The target is a VRR-NUC domain-containing protein from Thermodesulfobacteriota.

Target sequence: MKNQTPLESWEQEQFFRWVISNQIRIPELQLANGSMNGIRVSPSLRARLKGQGLRPGVPDIDLPVRRGECCGLRIEMKRKAGGTVSAEQKRFHELLRSQGYRVEVCRGWREAVAVVRDYLGV

Starting antibody Fv, numbered sequentially along each chain: VH: QVQLQESGPGLVKPSQTLSLTCTVSGYSISGGYSWNWIRQHPGKGLEWIGYIYYSGSTEYNPSLKSRVTISRDTSKNQFSLKLSSVTAADTAVYYCARPQKGLNYWGQGTLVTVSS VL: DVVMTQSPLSLPVTLGQPASISCRSSQSLESSDDVALIEWFQQRPGQSPRLLIYGVSKRASGVPDRFSGSGSGTDFTLKISRVEAEDVGVYYCYQRTLEFSTFGQGTKLEIK

The predicted pose of the binder on its target:
């Protein structure tokens, strides 16, 4: 019962709690947003969302802020233990990097915060 | 390529205010990143003084906070350090620095001596 | 206040041999409101500090692969797999949060 690895969704929630807590000091955090790829929905709703542009492989977190030669940062959130980067995710990551995005796979919210701070230079 | 250069008086009398400027080329200081001051005492290690974030927010080393002001002049692409009420203990080489994938860009440093 | 303590403070090494420097924080660098970033610097005689490692274990641009970093919690390590003559200098660990940054006291690496 104790020591269960937290879900990706819990990790993403903690990440966005940190974002909200710091977005006055770091104004560009107000641009950080999350993908809905990981939510559970009915098959009919998922089919409609796919018809509206929901794509497999899109990273979970988007920070559309330029730094250096990068035009933005994308983060794939994973649980601290378990979870893999799928072939769809790998292909999407490669395409994003070819367009000047920095793409990172983060295991847990603390790693995602470290990546964001490193990217922003703060 | 981003370059940082410290400038200011090399000699300051006790009780006066130490004032240094970092001139930045190759990047606008209003475009991103934190802009840091760090010092190194003779024969001793490095000490972080504080930063100004490109948005204007500041954070200071608690041990120096009552005496430190970091500010910027975006029209000159410069950021500055003022340290008040100096003593001989403030003699150091002063560096400006900026992170990108760690604290990766440093100036060459300028020695400031506090002496009568 | 977070204190970063390095060991050893003086490190004589035979050319070609490995070297290891440890850095311990006085408090765990994990908190609910912030995350400390861990970095390592090299300062050669007469030069500005140079970033070697950021994010605990990532090499900075242009840093040879003989340098590596590791650690978690309160304990962090810089390793040099084969010391070369150009590695002479002082090495600093460094932690930074959004509000506060601290250097270790430095480790002077010397070649025998």

All structures and binding outcomes here come from computation, not experiment.

## Step 1: VH 33 and 53, VL 30

What does VH Y33W + VH Y53E + VL E30L do? VH Y33 lies against target R67, L120 and G121 and hydrogen-bonds to the G68 backbone. VH Y53 touches target I26 and V122 and hydrogen-bonds to E28 and R67, while VL E30 meets target R110.

Result: Predicted binding is greatly reduced, and the starting design remains the incumbent, the best so far. No reliable pose emerges, though replacing two well-connected tyrosines is a plausible cause.

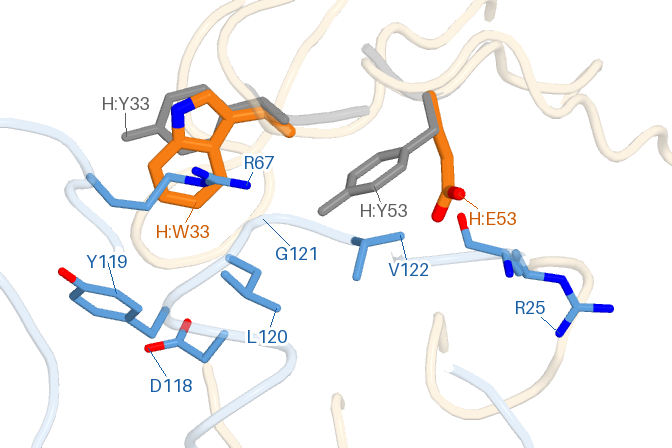
VH Y33W + VH Y53E laid onto the starting pose near target R67 and L120, with old side chains gray, new ones orange and target residues blue. The close-ups each come from a single predicted structure, whose polar contacts are dashed; the text counts only contacts that most of the models share.

## Step 2: VH 99, VL 30

How does VH P99R + VL E30S fare? VH P99 rests on target G121, and VL E30 on target R110.

Result: This is a much poorer predicted binder and is dropped. The pose is again uncertain. Arginine may be too bulky beside target G121, but either substitution could be responsible.

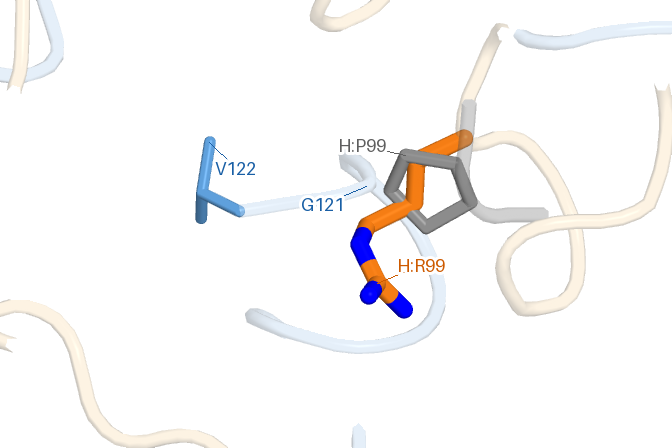
VH P99R with target G121 and V122.

## Step 3: VH 101, VL 99

What about VH K101Y + VL E99D? VH K101, in CDR-H3, lies against target D118 and hydrogen-bonds to it through its backbone. VL E99 leans on target R25 and forms a salt bridge with it.

Result: Predicted binding is improved, making this the incumbent. VH Y101 covers target Y119 as well as D118, and the shorter VL D99 keeps the salt bridge. The ring's broader surface may help, though the substitutions are not tested separately.

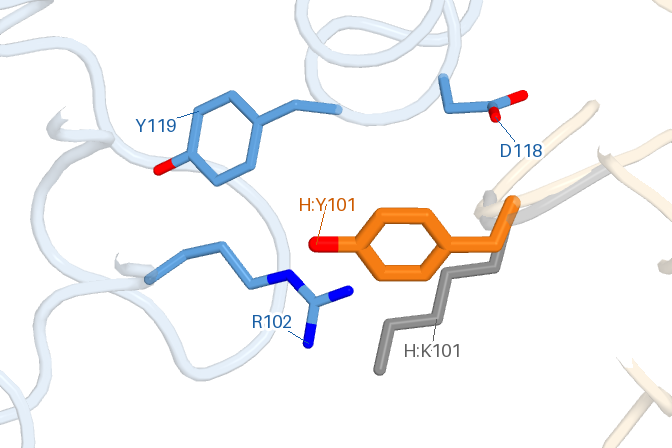
VH K101Y with target R102, D118 and Y119.

## Step 4: VH 32, VL 31 and 54

What happens with VH G32T + VL S31R + VL Y54L? VH G32 grazes target R67, the VL S31 backbone hydrogen-bonds to target R110, and framework residue VL Y54 rests on target D118.

Result: Predicted binding is sharply reduced, so the incumbent stays. VH T32 gains a hydrogen bond to target R67, but VL L54 hardly reaches D118. That loss, or placing VL R31 beside positively charged target R110, may outweigh the gain.

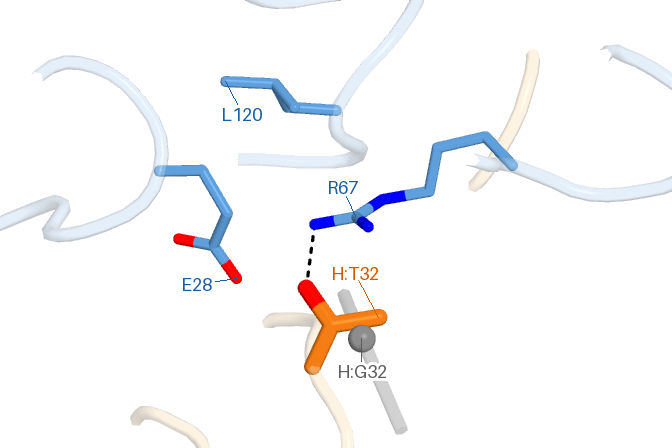
VH G32T with target E28, R67 and L120.

## Step 5: VH 99, VL 32

Where does VH P99A + VL S32G lead? VH P99 sits on target G121, and the VL S32 backbone hydrogen-bonds to target R110.

Result: Predicted binding is essentially unchanged, and neither substitution is kept. VL G32 preserves the bond, which needs no side chain. VH A99 only brushes target G121, a loss perhaps offset by a new bond from VH Q100 to the target Y119 backbone.

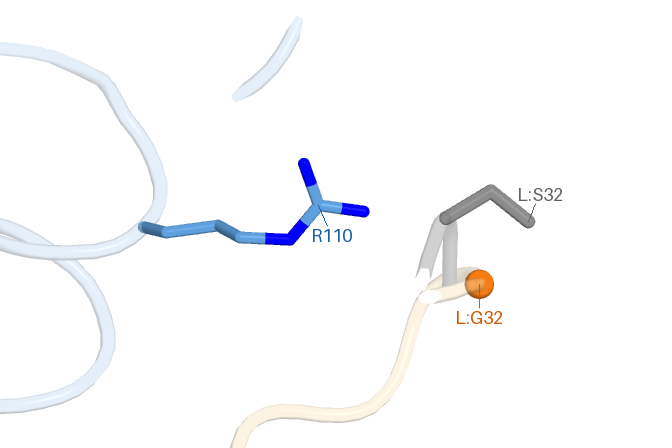
VL S32G with target R110.

## Step 6: VH 59, VL 31 and 58

What follows from VH E59Y + VL S31Q + VL K58R? VH E59 forms a salt bridge with target R25, and the VL S31 backbone bonds to target R110. VL K58, in CDR-L2, sits near the like-charged target R102.

Result: The variant is a better predicted binder and becomes the incumbent. VH Y59 lies against target R25 and hydrogen-bonds to it, while VL Q31 only skims R110. VL R58, still near target R102, adds a salt bridge to E104. The ring's packing and arginine's reach could both contribute.

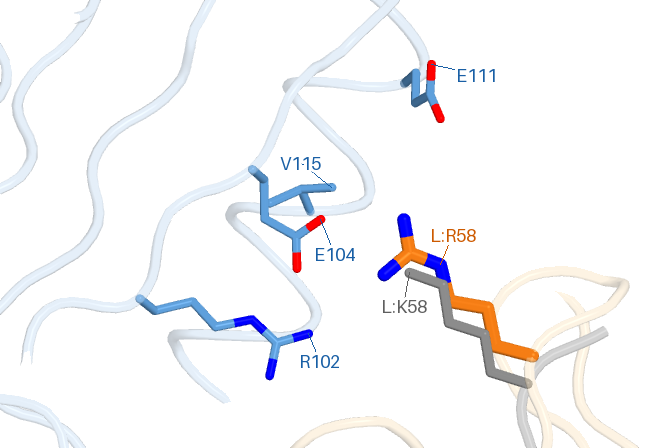
VL K58R with target R102, E104, E111 and V115.

## Step 7: VH 33 and 59

How does VH Y33S + VH Y59E compare? VH Y33 contacts target R67, L120 and the G68 backbone, while VH Y59 engages target R25.

Result: Predicted binding is reduced, and the incumbent holds. VH S33 makes only a backbone bond to target L120, and VH E59 restores the salt bridge to R25. Neither appears to replace the surface a ring provides.

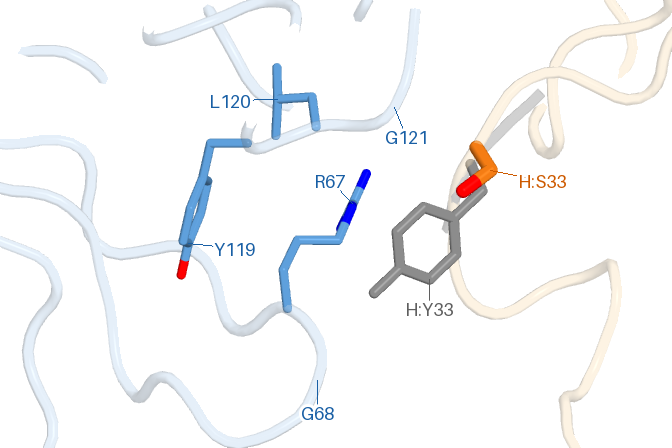
VH Y33S with target R67, G68 and L120.

## Step 8: VH 59 and 99, VL 58

What does VH Y59E + VH P99N + VL R58K bring? The outgoing residues contact target R25, G121 and E104, respectively.

Result: This poorer predicted binder is set aside. VH E59 pairs with target R25 and VH N99 still rests on G121, but VL K58 loses the E104 salt bridge. Undoing much of step 6 probably explains the decline, although the asparagine may share the blame.

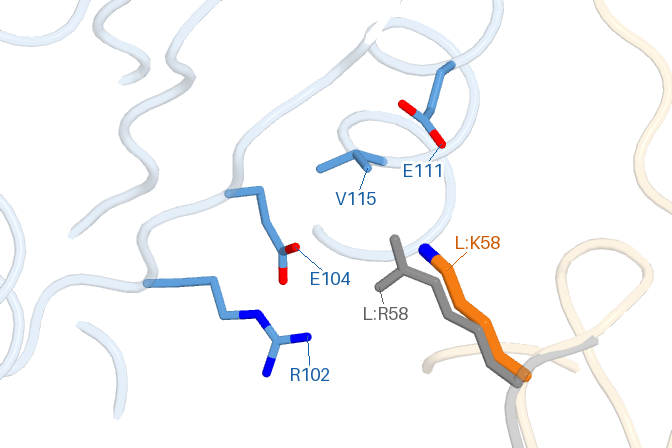
VL R58K with target R102, E104, E111 and V115.

## Step 9: VH 32 and 101, VL 30

What comes of VH G32N + VH Y101K + VL E30D? VH G32 brushes target R67, and the VL E30 backbone bonds to target R110. VH Y101 now spans target R102, D118 and Y119, hydrogen-bonding to R102 and the D118 backbone.

Result: Predicted binding is greatly reduced, leaving the incumbent in place. No dependable pose is available to explain it. The starting design docks with VH K101, so suspicion falls more on the other two substitutions.

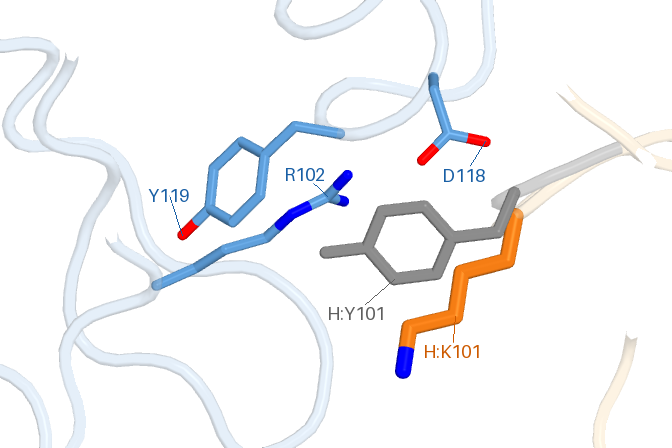
VH Y101K with target R102, D118 and Y119.

## Step 10: VH 55

What does VH S55T do alone? VH S55, in CDR-H2, rests against target P27.

Result: Predicted binding is improved, and the threonine joins the incumbent. It still touches target P27, where its extra methyl group may suit the nonpolar ring. VL R58 also gains a salt bridge to target E111, a change on the other chain with no evident link to the substitution.

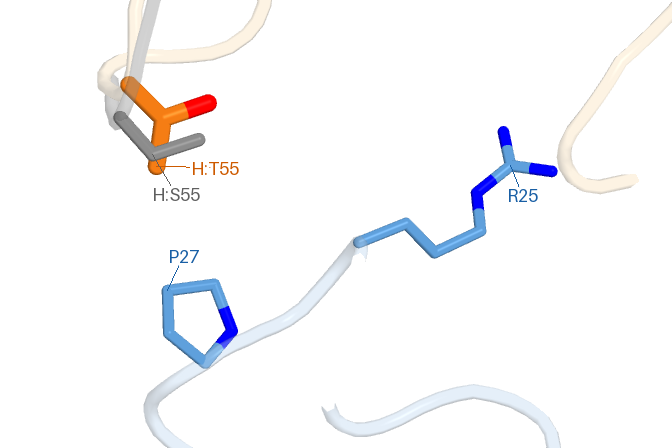
VH S55T with target R25 and P27.

## Step 11: VH 59, VL 98

How does VH Y59Q + VL L98K turn out? VH Y59 lies along target R25. VL L98, in CDR-L3, nestles among target R25, I26, R117 and V122.

Result: The variant is a far poorer predicted binder and is discarded. Both new side chains make only glancing contact. Lysine likely suits this spot badly, bringing positive charge between two arginines and giving up hydrophobic packing, though the lost tyrosine may matter too.

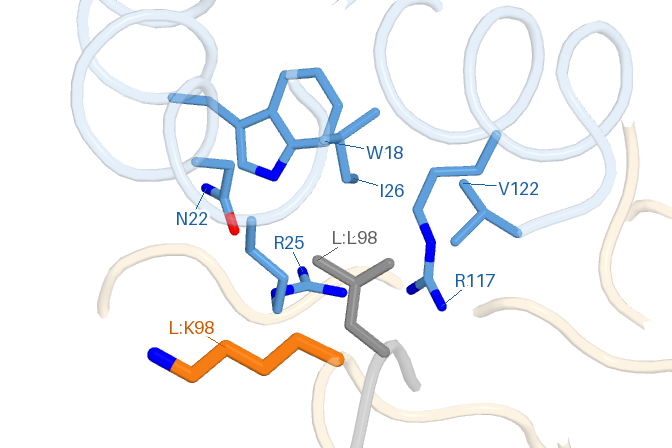
VL L98K with target N22, R25, I26, R117 and V122.

## Step 12: VH 51, 53 and 55

What is the effect of VH Y51H + VH Y53I + VH T55I? VH Y51 grazes target R25 and V122. VH Y53 covers target I26 and V122 and hydrogen-bonds to E28, while VH T55 meets target P27.

Result: Predicted binding is much reduced, so the incumbent stands. VH I55 touches target R25 and P27, but VH H51 has no stable contact and VH I53 only brushes R25. Losing the ring and hydroxyl of VH Y53 is the likeliest cost.

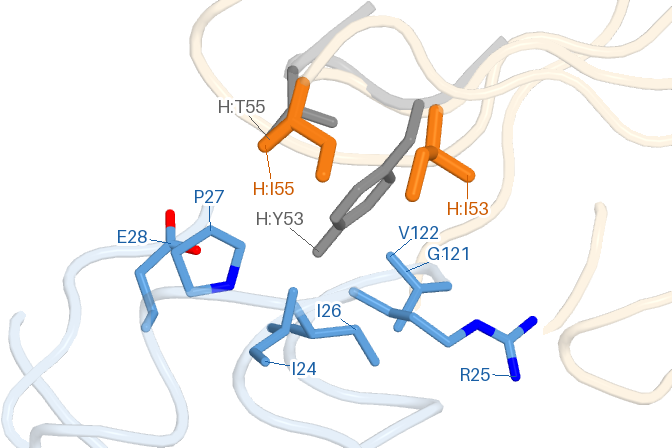
VH Y53I + VH T55I with target R25, I26, P27, E28 and V122.

## Step 13: VH 101, VL 58

What happens with VH Y101K + VL R58K? VH Y101 spans target R102, D118 and Y119, and VL R58 pairs with target E104 and E111.

Result: Predicted binding is reduced, and neither lysine is retained. VH K101 keeps only a backbone bond to target D118. VL K58 loses its salt bridges yet stays near target R102. Positive charge alone seems insufficient at these sites.

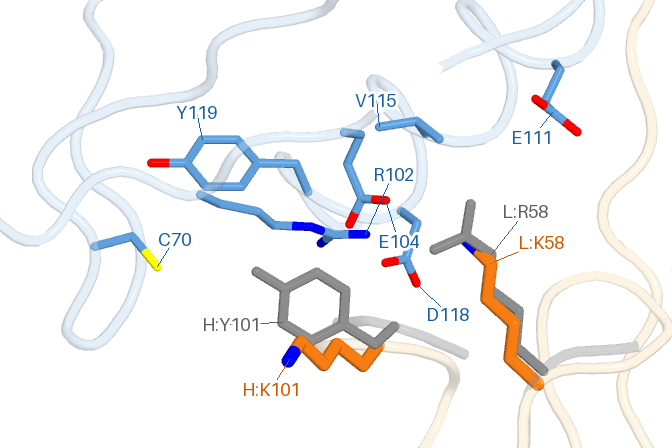
VH Y101K + VL R58K with target R102, E104, E111, D118 and Y119.

## Step 14: VH 34, VL 31

What about VH S34D + VL Q31H? VH S34 hydrogen-bonds to the target G121 backbone through both its own backbone and its hydroxyl. VL Q31 skims target R110.

Result: This is a much poorer predicted binder, and it is not adopted. VH D34 keeps the backbone bond and touches target V122, but loses the side-chain bond, which aspartate cannot normally donate. With VL H31 still peripheral, the aspartate is the likelier cause.

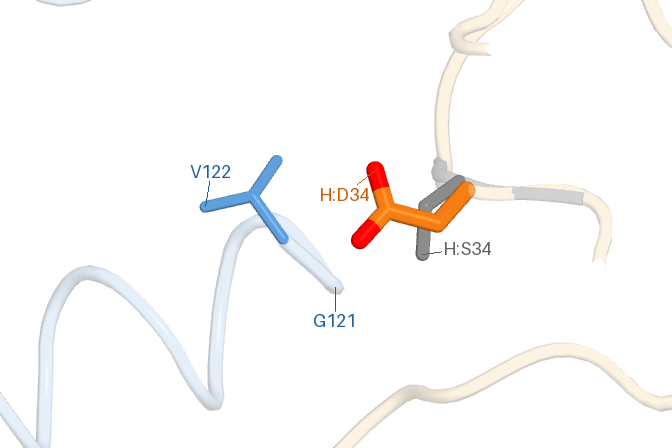
VH S34D with target G121 and V122.

## Step 15: VH 31 and 100, VL 58

How does VH G31D + VH Q100I + VL R58Y fare? VH G31 grazes target R67, VH Q100 hydrogen-bonds to the target Y119 backbone, and VL R58 pairs with target E104 and E111.

Result: Predicted binding is greatly reduced, and the incumbent remains. VH D31, VH I100 and VL Y58 merely brush target R67, D118 and E111, respectively. The lost hydrogen bond and salt bridges probably account for the drop.

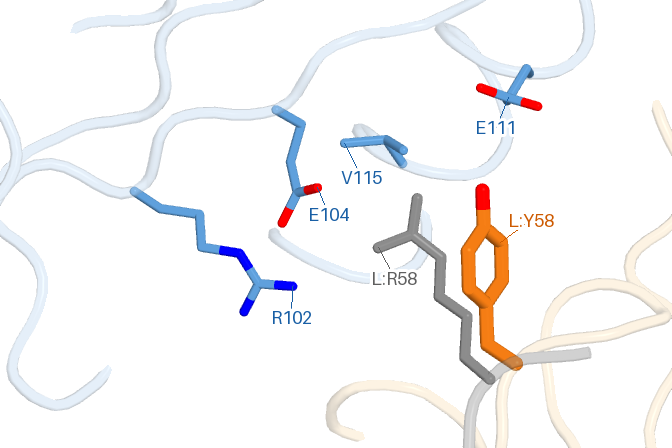
VL R58Y with target R102, E104, E111 and V115.

## What the predictions favor

The best design comes from step 10 and carries VH S55T + VH E59Y + VH K101Y + VL S31Q + VL K58R + VL E99D. It is a far better predicted binder than the start, with a confidently modelled interface.

Final sequence: VH: QVQLQESGPGLVKPSQTLSLTCTVSGYSISGGYSWNWIRQHPGKGLEWIGYIYYTGSTYYNPSLKSRVTISRDTSKNQFSLKLSSVTAADTAVYYCARPQYGLNYWGQGTLVTVSS VL: DVVMTQSPLSLPVTLGQPASISCRSSQSLEQSDDVALIEWFQQRPGQSPRLLIYGVSRRASGVPDRFSGSGSGTDFTLKISRVEAEDVGVYYCYQRTLDFSTFGQGTKLEIK

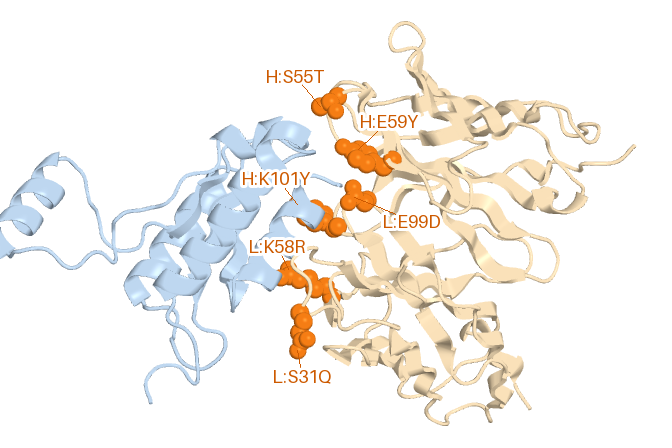
The final complex, with the target pale blue, the binder pale orange and side chains that differ from the start as orange spheres.

The predictions favor tyrosines at VH 33 against target R67 and L120, VH 53 against I26, E28 and V122, VH 59 along R25, and VH 101 across R102, D118 and Y119. They also favor hydrophobic VL L98 beside target I26 and V122, and VH T55 on target P27, the only substitution tested alone.

Among polar contacts, they favor VH S34 and VH Q100 bonding to the target backbone at G121 and Y119, acidic VL 99 facing target R25, and VL R58 reaching target E104 and E111.

They disfavor trading away those tyrosines, lysine at VL 58 or VL 98, arginine at VH 99 and aspartate at VH 34. Every variant replacing VL E30 or VH G32 is also a much poorer predicted binder. Since these substitutions all come in combinations, each individual warning remains an inference.